# Point mutations in a minibinder against a bacterial coiled coil domain-containing protein

The surface covered by the binder was an almost entirely helical face of a bacterial coiled coil domain-containing protein, where aliphatic and aromatic side chains lay among charged ones. The binder was a 67-residue minibinder with two helices.

Target sequence: MSMKEAYEQKLQAQLDEWNAEIDKLKAKANGADADRKIEYEKKIDELQSMQETASKKLNELKDASDDAWKDLKAGIESAWDSMDSALKSATSRFK

Starting binder sequence: SDPEDEAISEILDNLKLFLDVIIKALENPELSFREVGEYIERVAEELKRELEEILERLDERRRRAAQ

Backbone model:
């Protein structure tokens, strides 16, 4: 398994963790009225579709050099850490 | 309640924007991978601040509803 393939799998796992956080938000909205539930489900479906698109785009980059992957990886990891912390804080405010 | 429903909607929109930025940055042929990484990092910092503002607005609405 190449370094790019290993990182692609790690990024996919990070995106899957976001799905779990989104599911927590959906569960916390369970008391919402029917129109709000439909709206949240639609937004969550859109996020899952965008996650699949992001994964495909990253897979298309497997021909990039190892040095190029280091720069991209660092930026994505930093961004993910910032958003993950903020999202977990946000979900804790709903219970 | 309405304040919590609004905050959840705004949080979901914020996450959608974050994923959209990643996709569009990866599609831009004029950016090197270093530039993509730096751009995504800056946008994430902005979106984190926006999440914090969403939560502050939620707290304010909760205080007003409690009066």
């Amino acid at each position: 398994m190449s370094m790019k393939e290993a990182y692609e799998q790690k990024l996919q796992a990070q995106l899957d963790e976001w799905n779990a956080e989104i599911d927590k938000l959906k569960a916390k909205a369970n008391g919402a009225d029917a129109d709000r539930k439909i709206e949240y489900e639609k937004k969550i479906d859109e996020l899952q579709s965008m996650q699949e698109t992001a994964s495909k785009k990253l897979n298309e980059l497997k021909d990039a050099s190892d040095d190029a992957w280091k720069d991209l990886k660092a930026g994505i990891e930093s961004a993910w850490d910032s958003m993950d912390s903020a999202l977990k804080s946000a979900t804790s405010r709903f219970k | 309640s309405d304040p919590e429903d609004e905050a959840i909607s705004e949080i979901l929109d914020n996450l959608k924007l974050f994923l959209d930025v990643i996709i569009k940055a990866l599609e831009n042929p004029e950016l090197s991978f270093r530039e993509v990484g730096e751009y995504i990092e800056r946008v994430a910092e902005e979106l984190k601040r926006e999440l914090e503002e969403i939560l502050e607005r939620l707290d304010e609405r909760r205080r007003r509803a409690a009066q």

All structures and effects on binding were computed rather than measured, and each outcome reflected a model's assessment of the interface. Each candidate added one mutation to the working design, the best sequence up to that point.

## L12E

L12, in binder helix 1, had no assignable contacts because the starting design could not be placed reliably on the target. In the model, L12E rendered the binder less sticky toward the target. The placement remained uncertain, so no contact explained the result.

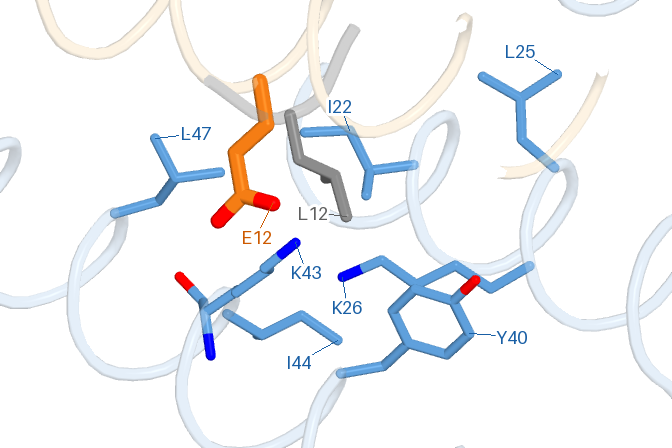
L12E, with the old side chain in gray, the new one in orange and target residues including Y40, K43 and I44 in blue. Throughout, dashed lines are the polar contacts of just the one model drawn; the discussion ignores those that don't recur across predictions.

## L19A

L19, also in binder helix 1, likewise had no defined partners. With L19A adopted, the target was predicted to be held more weakly. No dependable complex emerged, although alanine may have offered too little nonpolar surface.

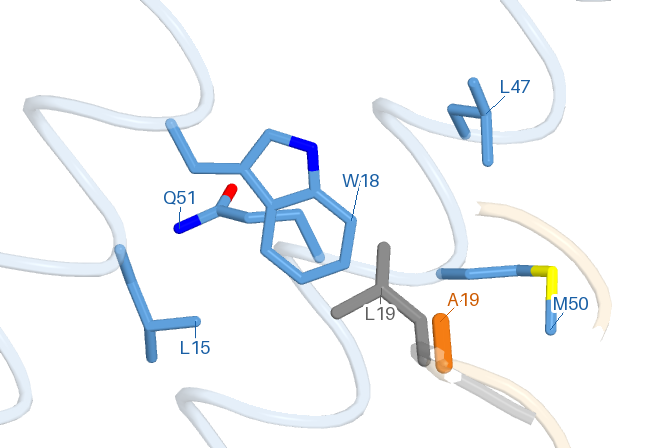
L19A with target residues W18, L47, M50 and Q51.

## F33P

F33 lay at the start of binder helix 2, its contacts also unknown. With F33P, predicted binding came out far stronger than for the working design, and the mutation was carried forward. The binder now took a well-defined position, with P33 against target A68. Proline suits the first turn of a helix and may have steadied it, though removing the bulky ring could also have helped.

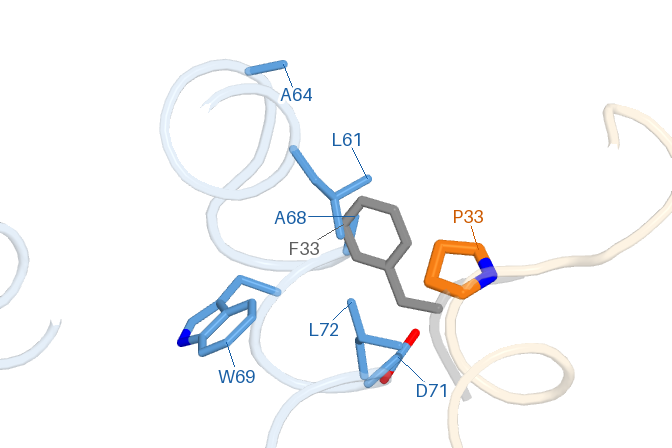
F33P with target residues L61, A68, W69 and L72.

## L19I

In the new working design, binder L19 nestled among target W18, L47, M50, Q51 and W80. Per the model, binding moved downward after L19I. Isoleucine kept all those partners except W80. Elsewhere, binder L26 gained target L72 and binder I40 lost target I76. Branching nearer the backbone probably fitted this pocket less well.

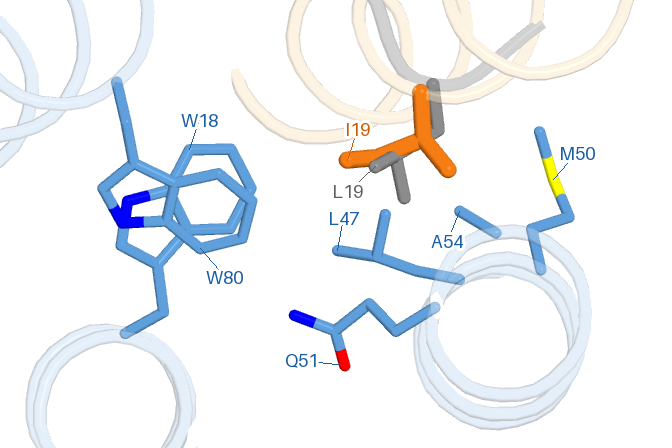
L19I with target residues W18, L47, M50 and W80.

## I40F

I40, in binder helix 2, rested on target I76. When the binder was modified by I40F, its predicted affinity fell sharply. The ring still met I76, but binder K16 and A44 lost target L47 and M83, respectively, and binder R62 came near the like-charged target R93. The extra bulk may have shifted both binder helices.

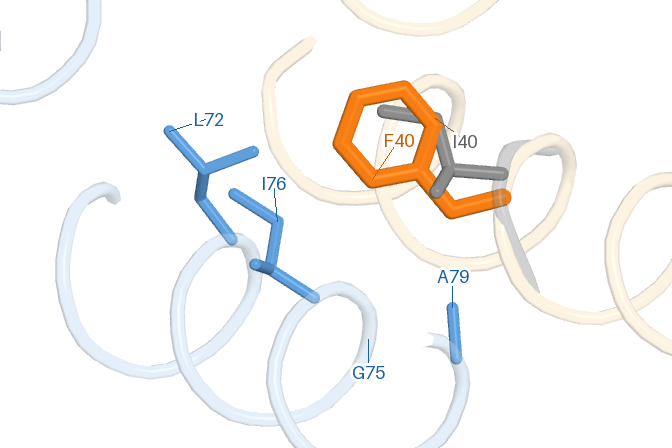
I40F with target residues L72, G75, I76 and A79.

## G37V

G37, in binder helix 2, only grazed target L72 and G75. With G37V in place, computed binding was far weaker than for the working design. The complex became uncertain, possibly because the helices passed too closely here to admit a side chain.

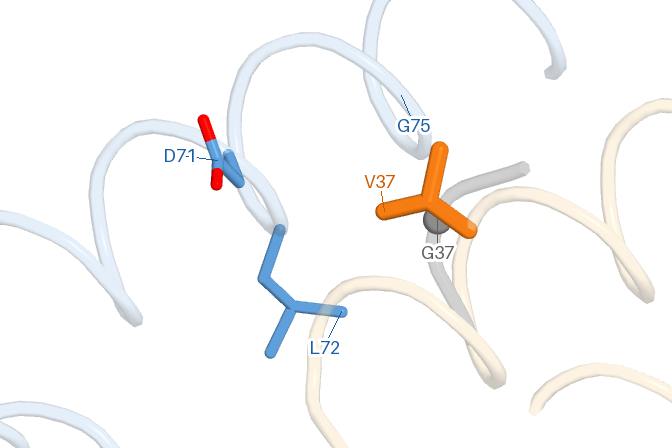
G37V with target residues D71, L72 and G75.

## L19V

L19V shortened the binder leucine that touched target W18, L47, M50, Q51 and W80. It rendered the modelled binder far less sticky. Valine, like isoleucine, lost W80, while binder D5 and L26 picked up target Y40 and L72, respectively. Being smaller still, valine presumably left more of the pocket empty.

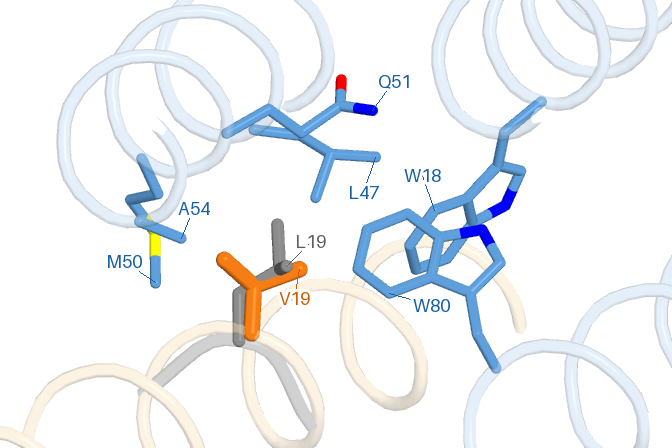
L19V with target residues W18, L47, Q51 and W80.

## L19T

L19T put a hydroxyl group where binder L19 had met the largely nonpolar pocket around target W18 and W80. Were it adopted, the target would be expected to be held far more weakly. No reliable placement was found. Threonine probably combined valine's short reach with the cost of burying a polar group.

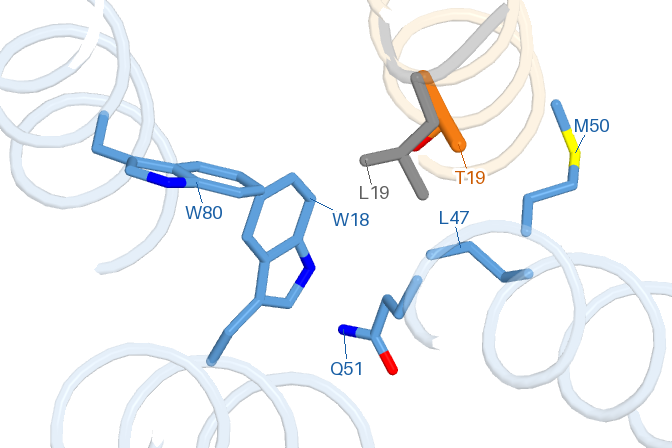
L19T laid onto the earlier design's pose, with target residues W18, L47, M50 and W80.

## F18I

F18, in binder helix 1, lay against target W18, A79, W80 and M83. With F18I, predicted binding came out far weaker than for the working design. The binder lacked a clear position, suggesting that isoleucine could not replace a broad aromatic ring among the tryptophans and methionine.

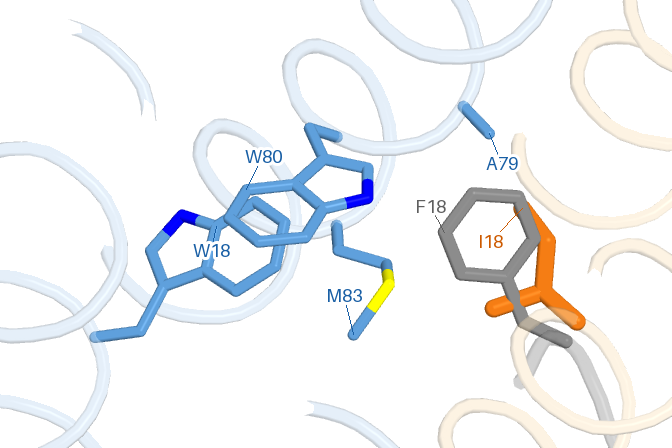
F18I with target residues W18, A79, W80 and M83.

## L51I

L51, in binder helix 2, contacted target A86. Per the model, binding moved upward after L51I, which joined F33P in the working design. I51 retained that contact, and binder K48 gained target S82. The altered branching may have let the helices settle together more closely.

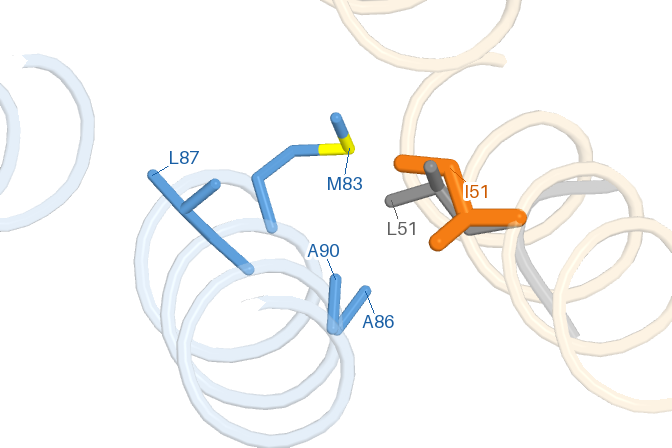
L51I with target residues M83, A86, L87 and A90.

## E45S

E45, in binder helix 2, made only glancing contact with target S82. On modification by E45S, predicted affinity held about steady, and the mutation was not kept. Serine had no consistent partner, so this position probably contributed little.

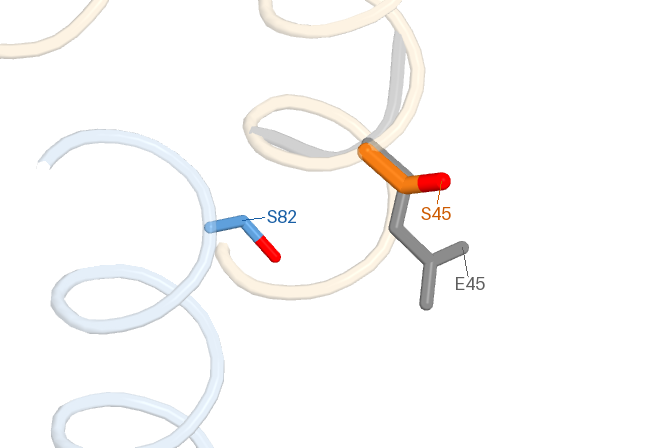
E45S with target residue S82.

## I11M

I11, in binder helix 1, leaned on F94 in a target loop. With I11M in place, computed binding was far weaker than for the working design. The candidate could not be positioned with confidence. Methionine, though nonpolar, may have been too long or flexible to support the ring.

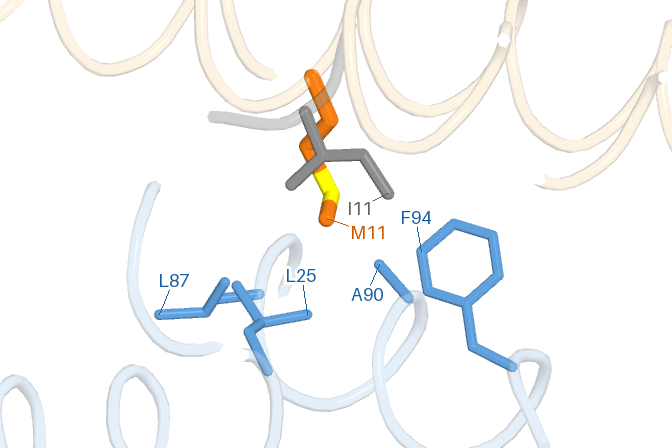
I11M with target residues L25, L87, A90 and F94.

## G37N

G37N added a polar side chain where binder G37 brushed target L72 and G75. In the model, this made the binder far less sticky. As with valine, no trustworthy complex resulted, which pointed to a lack of space regardless of polarity.

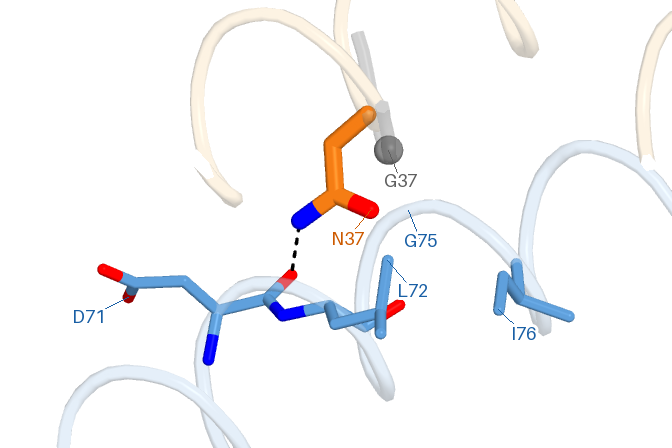
G37N with target residues D71, L72, G75 and I76.

## D59A

D59, in binder helix 2, formed a salt bridge with target R93. With D59A adopted, the target was predicted to be held far more weakly. Alanine scarcely reached R93, and binder L15 lost target I22. The charge pair likely anchored this end of the helix.

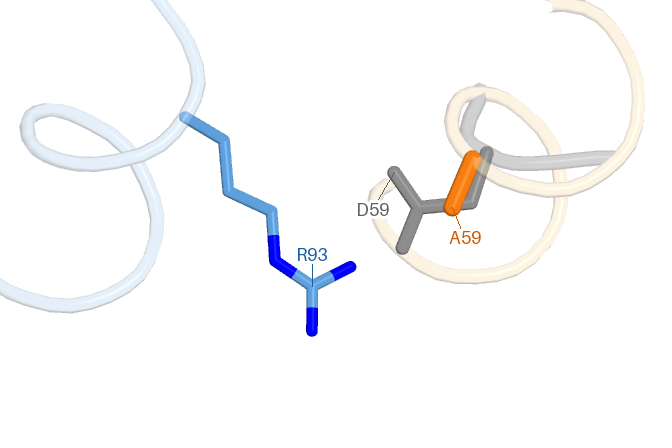
D59A with target residue R93.

## S9T

S9, in binder helix 1, hydrogen-bonded to target K43 through both backbone and side chain. With S9T, predicted binding came out about equal to that of the working design, which was retained. Threonine only skimmed target Y40 and K43, suggesting that those bonds were dispensable.

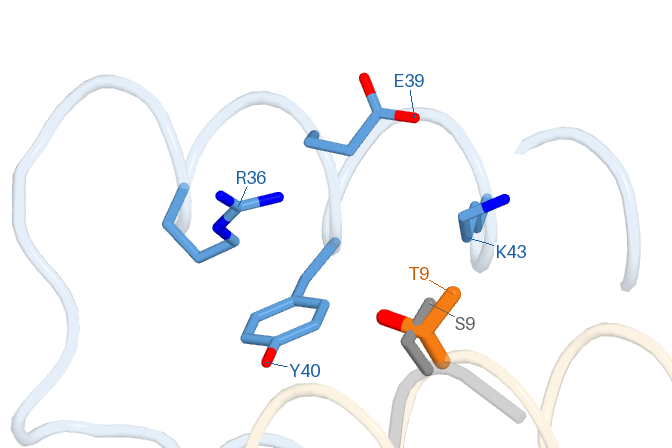
S9T with target residues R36, E39, Y40 and K43.

## V36W

V36, in binder helix 2, sat against target L72. Modelled binding moved downward after V36W. Despite its size, tryptophan hardly met L72, perhaps because it could not fit the space that valine filled.

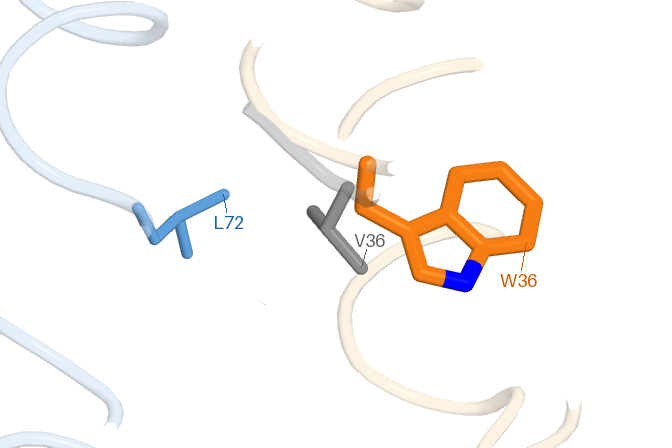
V36W with target residue L72.

## L55F

L55, in binder helix 2, fitted against target S89, A90 and R93. When L55F was introduced, predicted affinity fell steeply. The binding arrangement was no longer well defined, and the rigid ring may have been too large for this spot.

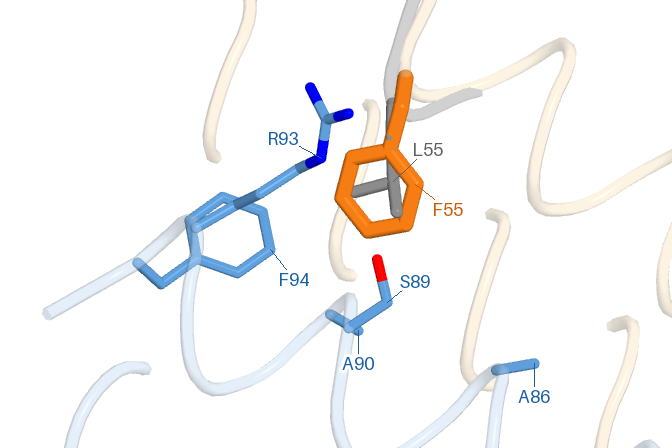
L55F with target residues S89, A90, R93 and F94.

## S9M

S9M replaced the binder serine bonded to target K43 with a long nonpolar residue. With it in place, computed binding was about the same, and the working design was unchanged. Methionine spread across target R36, E39, Y40 and K43, and binder L55 gained target F94. The hydrogen bonds to K43 disappeared, as did the backbone bond from binder D5 to target Y40, so gains and losses may have cancelled.

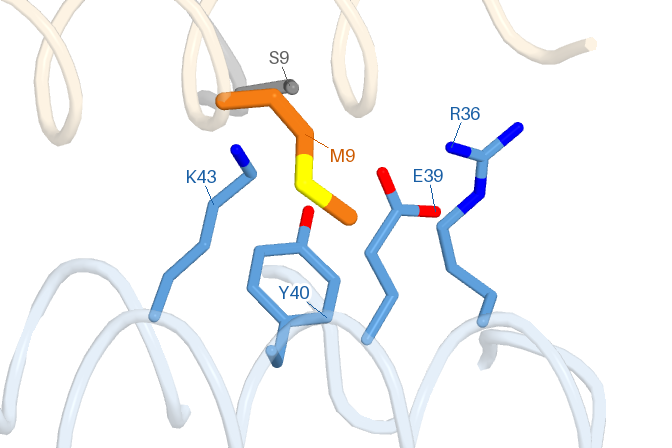
S9M with target residues R36, E39, Y40 and K43.

## D5A

D5, in binder helix 1, lay against target R36 and Y40, with backbone and side-chain hydrogen bonds to Y40. D5A rendered the modelled binder stickier and was carried forward. Alanine kept the R36 contact and the backbone bond, while binder E41 gained target G75. Its greater helix propensity and lower cost of burial may have outweighed the lost interactions.

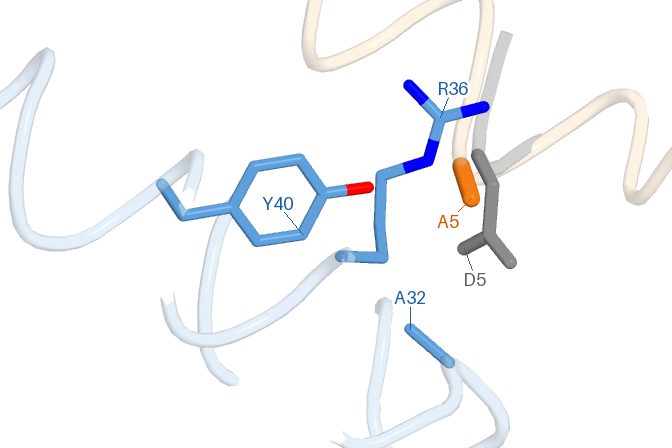
D5A with target residues A32, R36 and Y40.

## D5A, F33P and L51I together

The best design carried these three mutations and was predicted to bind far more strongly than the starting design.

Final binder sequence: SDPEAEAISEILDNLKLFLDVIIKALENPELSPREVGEYIERVAEELKREIEEILERLDERRRRAAQ

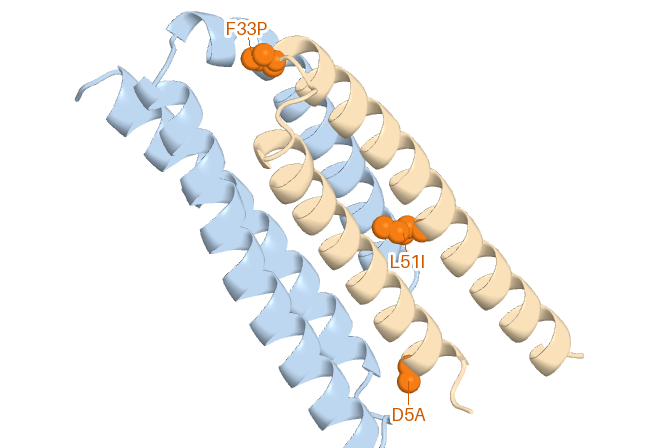
The whole final complex, with the target in pale blue, the binder in pale orange and the side chains from D5A, F33P and L51I as orange spheres.

## What the predictions favored

The predictions favored a closely fitted nonpolar core. On binder helix 1, this meant an aromatic ring at 18 against target W18, W80 and M83, leucine at 19 against target W18, L47 and M50, and isoleucine at 11. Leucine was also preferred to glutamate at 12, which met target Y40, K43 and I44 in the final complex. Small alanine suited position 5.

Binder helix 2 did best with proline at 33, glycine at 37 and moderately sized aliphatic residues at V36, I40, I51 and L55, followed by an acidic residue at 59 to pair with target R93. Further salt bridges joined binder D13, K16, E27 and R34 to target K43, E46, K57 and D71, respectively, although no candidate tested them.

Binder positions 9 and 45 tolerated the mutations tried. The predictions argued against shortening or β-branching at 18 and 19, methionine at 11, a side chain at 37, bulky aromatics at 36, 40 and 55, and loss of the charge at 59.